Substitutions in an antibody against a Pseudoclavibacter cation transporter

This site asks a binder to deal with charge and oily surface at once. Loops rich in aspartate and glutamate lie beside hydrophobic helix and strand residues, with arginines among them, and any charge that loses its water on binding needs a new partner. The target is a cation transporter, possibly one domain of it, from an unclassified Pseudoclavibacter. The structures here are models, so every effect on binding is a prediction, not a measurement.

Target sequence: MPMTSANTAPSRLRLILHVPDGLPEAAEVQRLRSAVDSLPGVSAAQVRTGHMQLDGTPVVTVDYSSVGPATPVDSLTGILAAIRSILDDRVESISVDQDPAK

Starting antibody Fv: VH: EVQLQQSGAELVKPGASVKLSCKASGYTSNYAYTHWVKQRPGRGLEWIGRIYIAKGIAKYNEKFKSKATLTVDKPSSTAYMQLSSLTSEDSAVYYCARRSSSDGVSKEYWGQGTTLTVSS VL: QAVVTQESALTTSPGETVTLTCRSSTGAITILSIVNWVQEKPDHLFTGLIGGTILRNPGVPARFSGSLIGNKAALTITGAQTEDEAIYFCALAVNFSKVFGGGTKLTVL

The predicted pose of the binder on its target:
């Protein structure tokens, strides 16, 4: 694997959680943000609600950065565990966006 | 802790309808889903659909959209499945299963099953 | 239509480690997939073991673990016990539905 510029800067990962039965409550959003932000190697966690531009599907986005020796992928198992614990079956699918600027 | 109690065995004639129930007791969450599953001998498990308890919103496996209707009675914590236009192919054991979370801990519970026999 | 495939039967012995797999016809199962594992014991006794591919449900013995192996979801029993003899189903969330595998009959001799 080439060790290119992708390994040289703080990087951010965005998960897009499709929640077609409706958006979670504000309290659930805050619990998810707190759980993600408390994970080892994670910083700057943000959890937002919204809708997919194309079809209006309700979504939750989870954005986070890696710190220390971790990469965003290293934290993914813990983040998915937090998502399952708080949102459970309401998440129908998950997409990944690796744009660290947005 | 949640326990799911399903209604008793049913013996019905072809063409009839039946309504099966699944009562939850113990702690429950407004954000729980109740899933319904069909099991025939030697044929494994088939997912029929799910209902979001808080809003009564159901989703169905396309195969079962014209067969099953899912509803919920929130005060009694009871989910229902009505099966219509019964045939021998509907003879099976039907399960409800619920995922419920408490303080961020999610657990999956299954009912004991209801045997439906459609006699020709 | 998605088809989920499991081994039809596996045999193990007490104390051995055994791994059951779950494969989808529609593509690789990934860390982002939503896979559940359920145990069926005699007299239709169902117990949910694993949710979200990797999360052991509370009260499920630690010898059960969920993971990914290549393109498949996996359920591993580390140090199998005689009471683990059962049928194990995986279920995959696909296109607004759930699809069950055919089930694996695990025999512990």

Antibody residues are marked HC (heavy chain) or LC (light chain), and unmarked residues are the target's. Numbering is sequential along each chain. The starting Fv is the initial running best.

Trial 1, HC p.Ile57Glu, is expected to reduce affinity. HC Ile57, in CDR-H2, only grazes Asp21. The variant cannot be placed reliably, but a glutamate near that aspartate would plausibly be repelled.

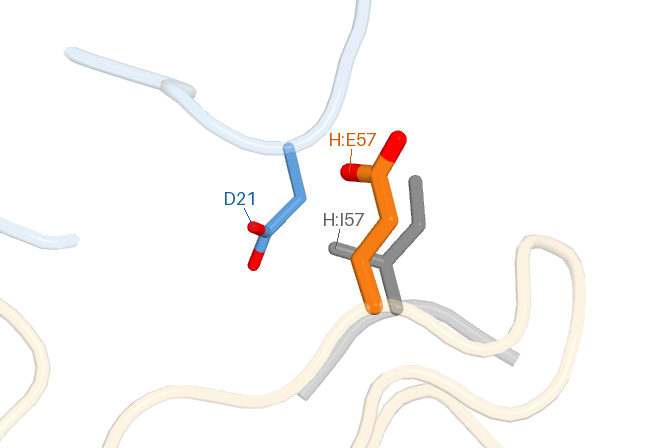
HC p.Ile57Glu near Asp21, overlaid on the earlier pose, with the old side chain gray, the new one orange and target residues blue. Only one of the repeated predictions is pictured each time, with dashes for its possible hydrogen bonds; the text follows the consensus of the predictions, so the two can differ.

In trial 2, LC p.Leu32Trp, computed binding goes down. LC Leu32 in CDR-L1 rests against Val96 on a target strand. The variant's pose is uncertain, though the indole may be too large for this spot.

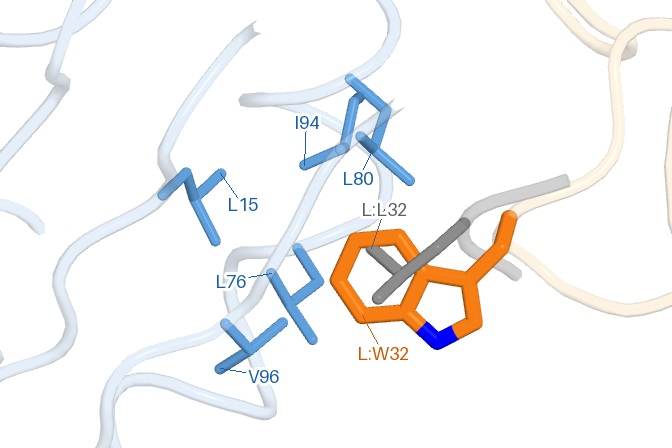
LC p.Leu32Trp with Leu15, Leu76, Leu80, Ile94 and Val96.

Trial 3 combines HC p.Tyr52Phe + p.Arg99Glu + p.Gly104Asp and is expected to reduce affinity. Originally HC Tyr52 lies against Asp21 and Arg90, HC Arg99 in CDR-H3 forms salt bridges with Asp88 and Asp89, and the HC Gly104 backbone hydrogen-bonds to Ser85. No dependable pose emerges. Reversing the charge opposite two aspartates is the likeliest cause, but it is not tested alone.

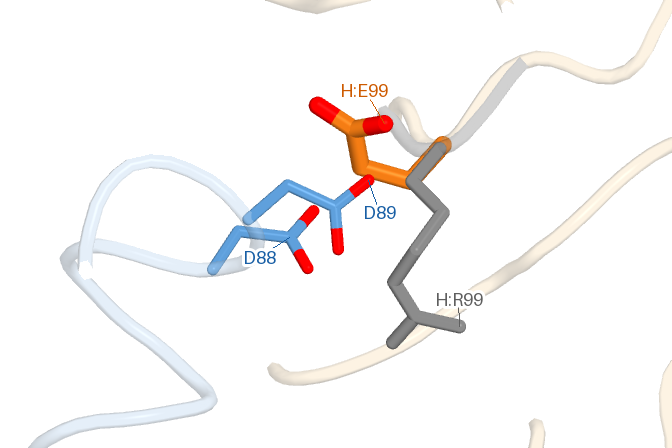
HC p.Arg99Glu with Asp88 and Asp89, overlaid on the earlier pose.

With LC p.Leu32Phe in trial 4, computed binding goes down and the pose is again uncertain. Two aromatics have now fared worse than leucine, suggesting that the surface at Val96 prefers a smaller, branched side chain.

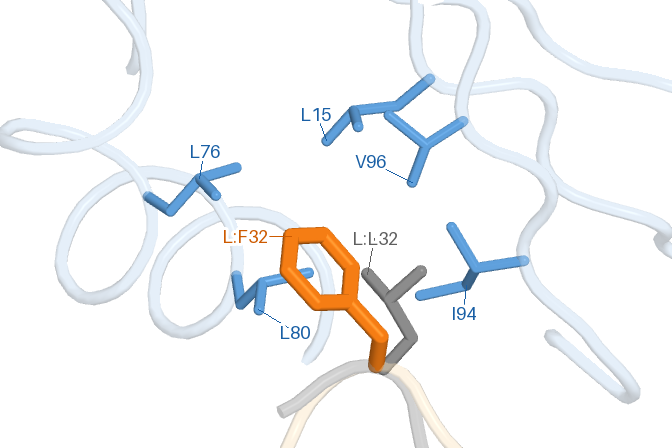
LC p.Leu32Phe with Leu15, Leu76, Leu80, Ile94 and Val96.

Trial 5, HC p.Arg99Tyr + p.Ser100Glu with LC p.Leu55Met, is expected to reduce affinity. It removes the cation facing Asp88 and Asp89, adds an acid where HC Ser100 brushes Asp88, and alters the CDR-L2 leucine lying on Ala81 and Arg84. The electrostatics look unfavorable, but the model is too uncertain to apportion the loss.

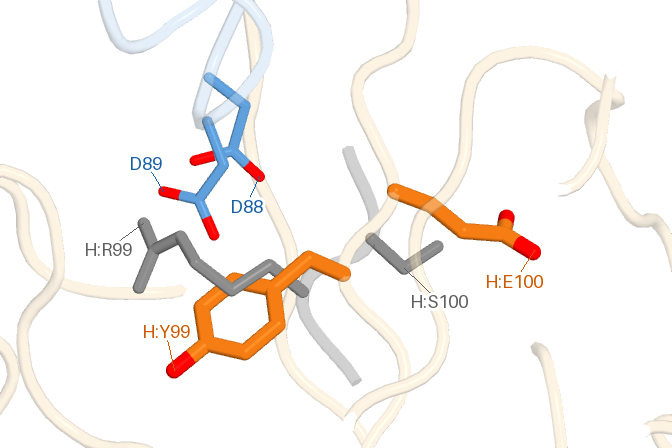
HC p.Arg99Tyr + p.Ser100Glu with Asp88 and Asp89.

Computed binding goes down in trial 6, HC p.Tyr33Glu + p.Arg50Lys + p.Lys59Asn. HC Tyr33 hydrogen-bonds to Asp21 and presses against Asp21, Asp89 and Arg90. HC Arg50 pairs with Asp21 and Glu92, and HC Lys59 with Glu92. The variant has no trustworthy pose, but adding an acid and removing a base probably suits these carboxylates poorly.

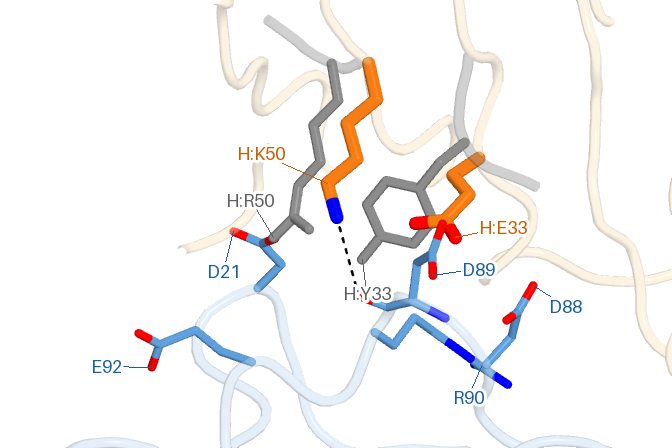
HC p.Tyr33Glu + p.Arg50Lys with Asp21, Asp88, Asp89, Arg90 and Glu92.

Trial 7, HC p.Tyr52Ser + p.Arg99Lys + p.Ser101Phe, is expected to reduce affinity. Lysine keeps the charge at HC 99 but lacks arginine's broad hydrogen-bonding head. Meanwhile the ring against Asp21 and Arg90 disappears, and a bulky one replaces a serine just reaching Ser85. With the pose unresolved, any of these could be responsible.

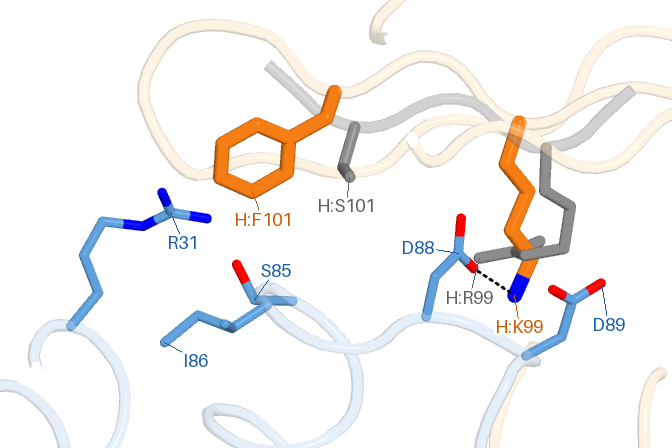
HC p.Arg99Lys + p.Ser101Phe with Arg31, Ser85, Ile86, Asp88 and Asp89.

For HC p.Gly104Tyr, trial 8, computed binding goes down. Glycine's flexibility and small size may let CDR-H3 bring its backbone up to Ser85. Tyrosine could hinder that approach, although the model does not settle where the variant sits.

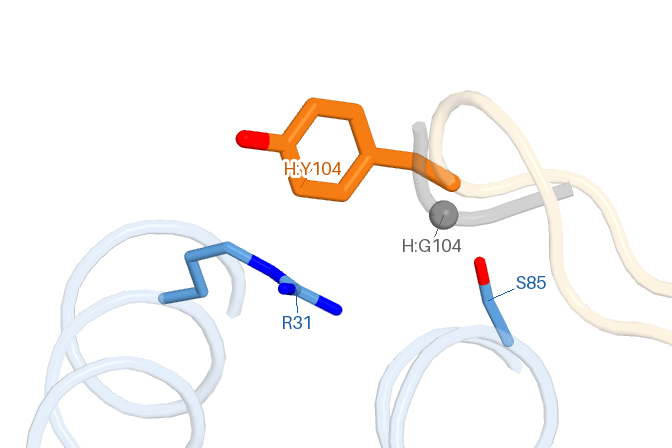
HC p.Gly104Tyr with Arg31 and Ser85.

Trial 9, HC p.Arg99Asn, is expected to reduce affinity, again without a reliable pose. This time the arginine is replaced alone. Short, neutral asparagine cannot reproduce its salt bridges to Asp88 and Asp89, which suggests that reach and charge matter here.

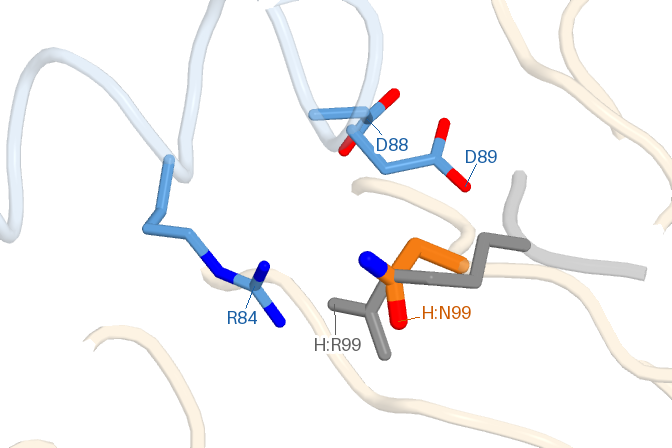
HC p.Arg99Asn with Arg84, Asp88 and Asp89.

In trial 10, LC p.Ala93Arg, computed binding goes up. The CDR-L3 alanine hardly reaches Glu92, whereas arginine forms a salt bridge with Asp89 and hydrogen-bonds to the backbone of Asp89 and Val91. Guanidinium suits a loop offering both carboxylate and carbonyl oxygens. LC Ile31 also gains Leu76, while HC Arg50 and LC Phe96 lose their contacts with Glu92. This variant becomes the running best.

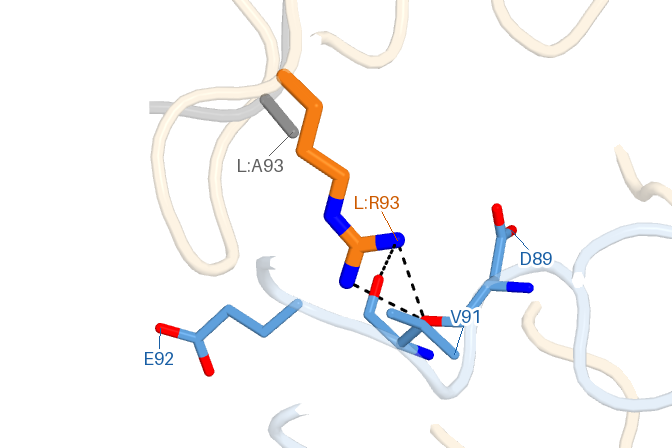
LC p.Ala93Arg with Asp89, Val91 and Glu92.

Trial 11, LC p.Arg93Ile, is expected to reduce affinity sharply. Isoleucine can supply neither the salt bridge nor the side-chain hydrogen bonds, and the pose becomes uncertain. Hydrophobic bulk seems a poor replacement for arginine's polar contacts.

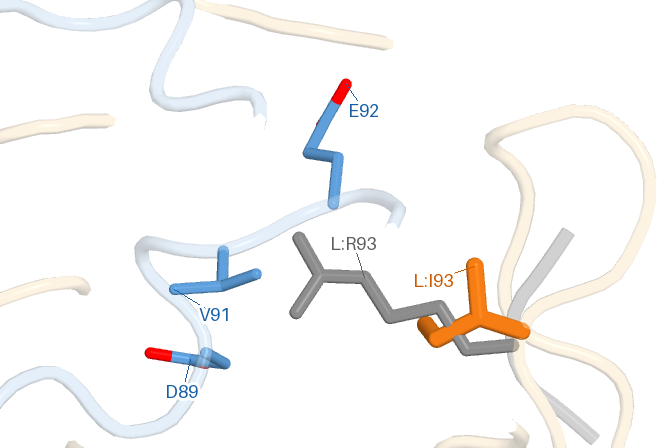
LC p.Arg93Ile with Asp89, Val91 and Glu92.

Trial 12, HC p.Tyr31Lys + p.Ser106Gln with LC p.Ser97Gln, is expected to enhance affinity. In CDR-H1, HC Lys31 keeps the tyrosine's packing against Glu28 and Arg90 and adds salt bridges to Glu25 and Glu28, although its charge lies near Arg90. HC Gln106 gives up the serine's hydrogen bond to Asp88, and LC Gln97 lightly meets Glu92, where serine had no lasting contact.

Elsewhere, HC Arg50 and LC Phe96 regain Glu92, LC Phe96 reaches Pro20, and HC Gly104 loses its bond to Ser85. The lysine's salt bridges are an attractive explanation, but its contribution is not isolated. All three substitutions join the running best.

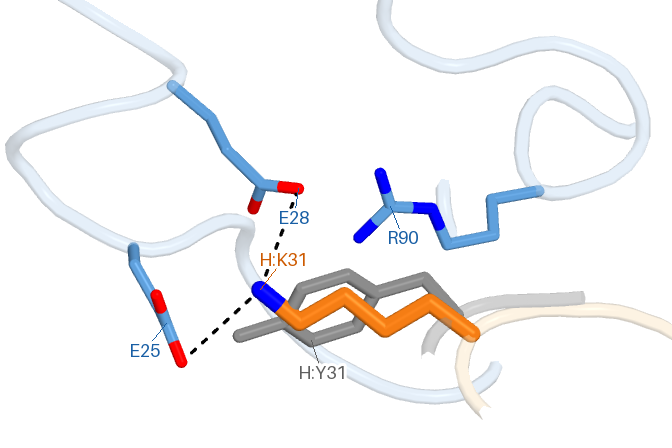
HC p.Tyr31Lys with Glu25, Glu28 and Arg90.

With LC p.Leu55Ala in trial 13, computed binding goes down. Leucine covers Ala81 and Arg84 on the helix, while alanine keeps no consistent contact. HC Gly104 recovers Ser85 and HC Gln106 meets Ser85 and Asp88, but LC Phe96 loses Pro20. The gains apparently cannot make up for uncovering the helix.

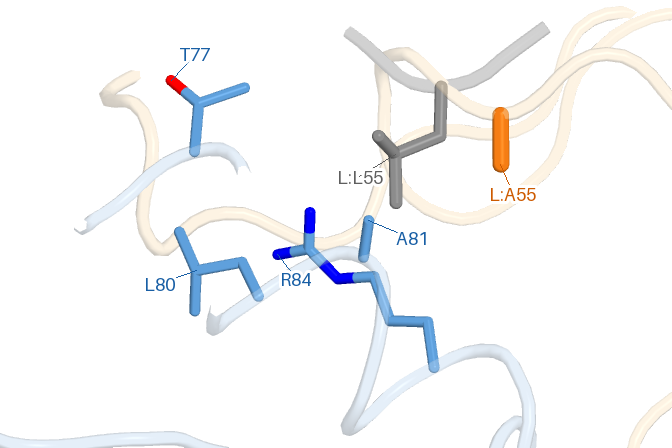
LC p.Leu55Ala with Thr77, Leu80, Ala81 and Arg84.

Trial 14, HC p.Ser100Leu with LC p.Leu55Phe + p.Arg93Glu, is expected to reduce affinity greatly. HC Leu100 adds only a glancing contact with Asp88, and LC Phe55 extends the leucine's coverage to Thr77 and Leu80. LC Glu93 loses arginine's bonds to Asp89 and Val91 and brings a negative charge close to Glu92. Given trial 11, this reversal is the leading suspect.

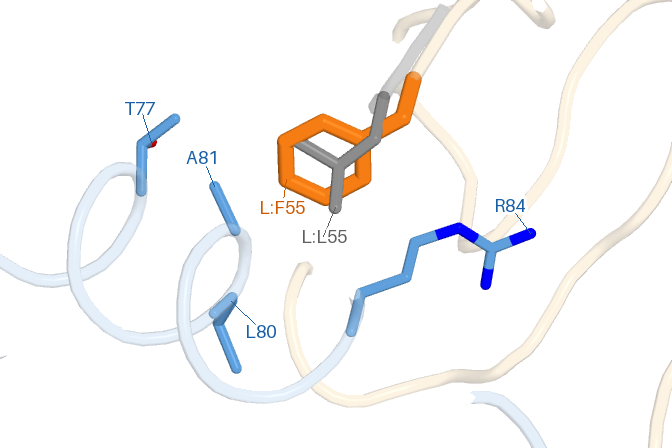
LC p.Leu55Phe with Thr77, Leu80, Ala81 and Arg84.

In trial 15, LC p.Leu55Phe alone, computed binding goes up. The ring keeps Ala81 and Arg84 and adds Leu80, and LC Asn57 gains a hydrogen bond to Arg84. Broader coverage of the helix seems to outweigh losing the HC His35 bond to Asp89 and the LC Ile54 contact with Thr77. The loss in trial 14 therefore probably comes from the accompanying substitutions. LC Phe55 enters the running best.

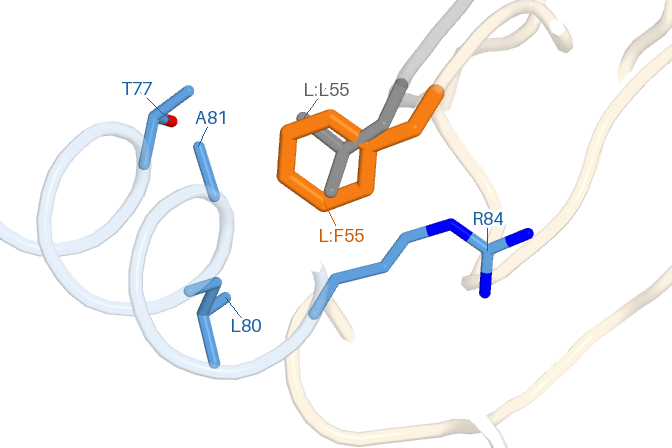
LC p.Leu55Phe with Thr77, Leu80, Ala81 and Arg84.

Trial 16, LC p.Gln97Leu, is expected to reduce affinity. Glutamine's faint contact with Glu92 disappears, and both HC Arg50 and LC Arg93 lose salt bridges to that residue. LC Phe96 gains a backbone hydrogen bond to Glu92 but leaves Pro20. The effect looks indirect, with glutamine perhaps helping to position its neighbors.

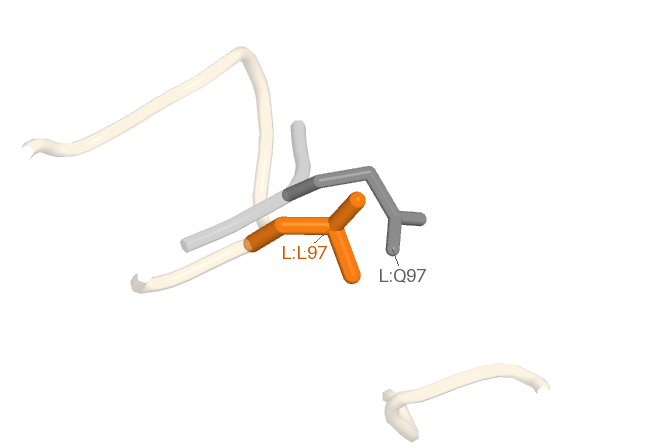
LC p.Gln97Leu, with no target residue near enough to be drawn.

The best design overall comes from trial 15 and carries HC p.Tyr31Lys + p.Ser106Gln with LC p.Leu55Phe + p.Ala93Arg + p.Ser97Gln. Its interface is modeled with confidence, and its computed binding is far above that of the starting Fv.

Final sequence: VH: EVQLQQSGAELVKPGASVKLSCKASGYTSNKAYTHWVKQRPGRGLEWIGRIYIAKGIAKYNEKFKSKATLTVDKPSSTAYMQLSSLTSEDSAVYYCARRSSSDGVQKEYWGQGTTLTVSS VL: QAVVTQESALTTSPGETVTLTCRSSTGAITILSIVNWVQEKPDHLFTGLIGGTIFRNPGVPARFSGSLIGNKAALTITGAQTEDEAIYFCALRVNFQKVFGGGTKLTVL

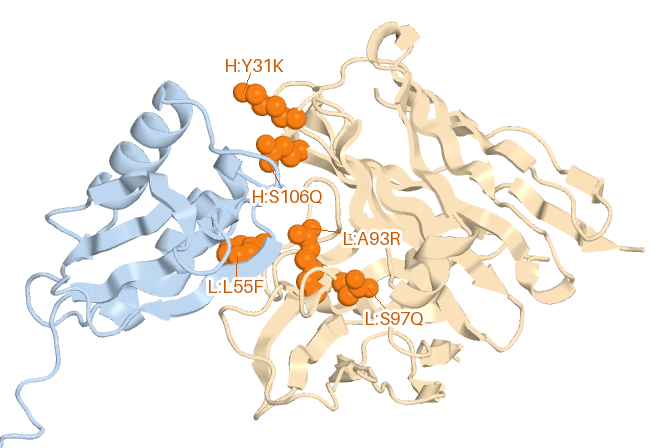
The final complex, with the target pale blue, the antibody pale orange and side chains that differ from the start as orange spheres.

The predictions favor long, positively charged side chains opposite the target's acids: LC Arg93 at Asp89, Glu92 and the Val91 backbone, HC Arg99 at Asp88, and HC Arg50 at Asp21 and Glu92. HC Lys31 pairs with Glu25 and Glu28, though its support comes from a combined trial. HC Tyr33 and HC Tyr52 lay rings against Asp21 and Arg90, and polar glutamine is preferred to leucine at LC 97.

On the hydrophobic side, the preferred size depends on position. The helix face at Leu80, Ala81 and Arg84 favors phenylalanine at LC 55 over leucine, and leucine over alanine, while LC 32 favors leucine against Leu76, Ile94 and Val96. The models argue against aromatics at LC 32, tyrosine in place of HC Gly104, new acids facing the acidic loops, and removing the arginine at HC 99 or LC 93.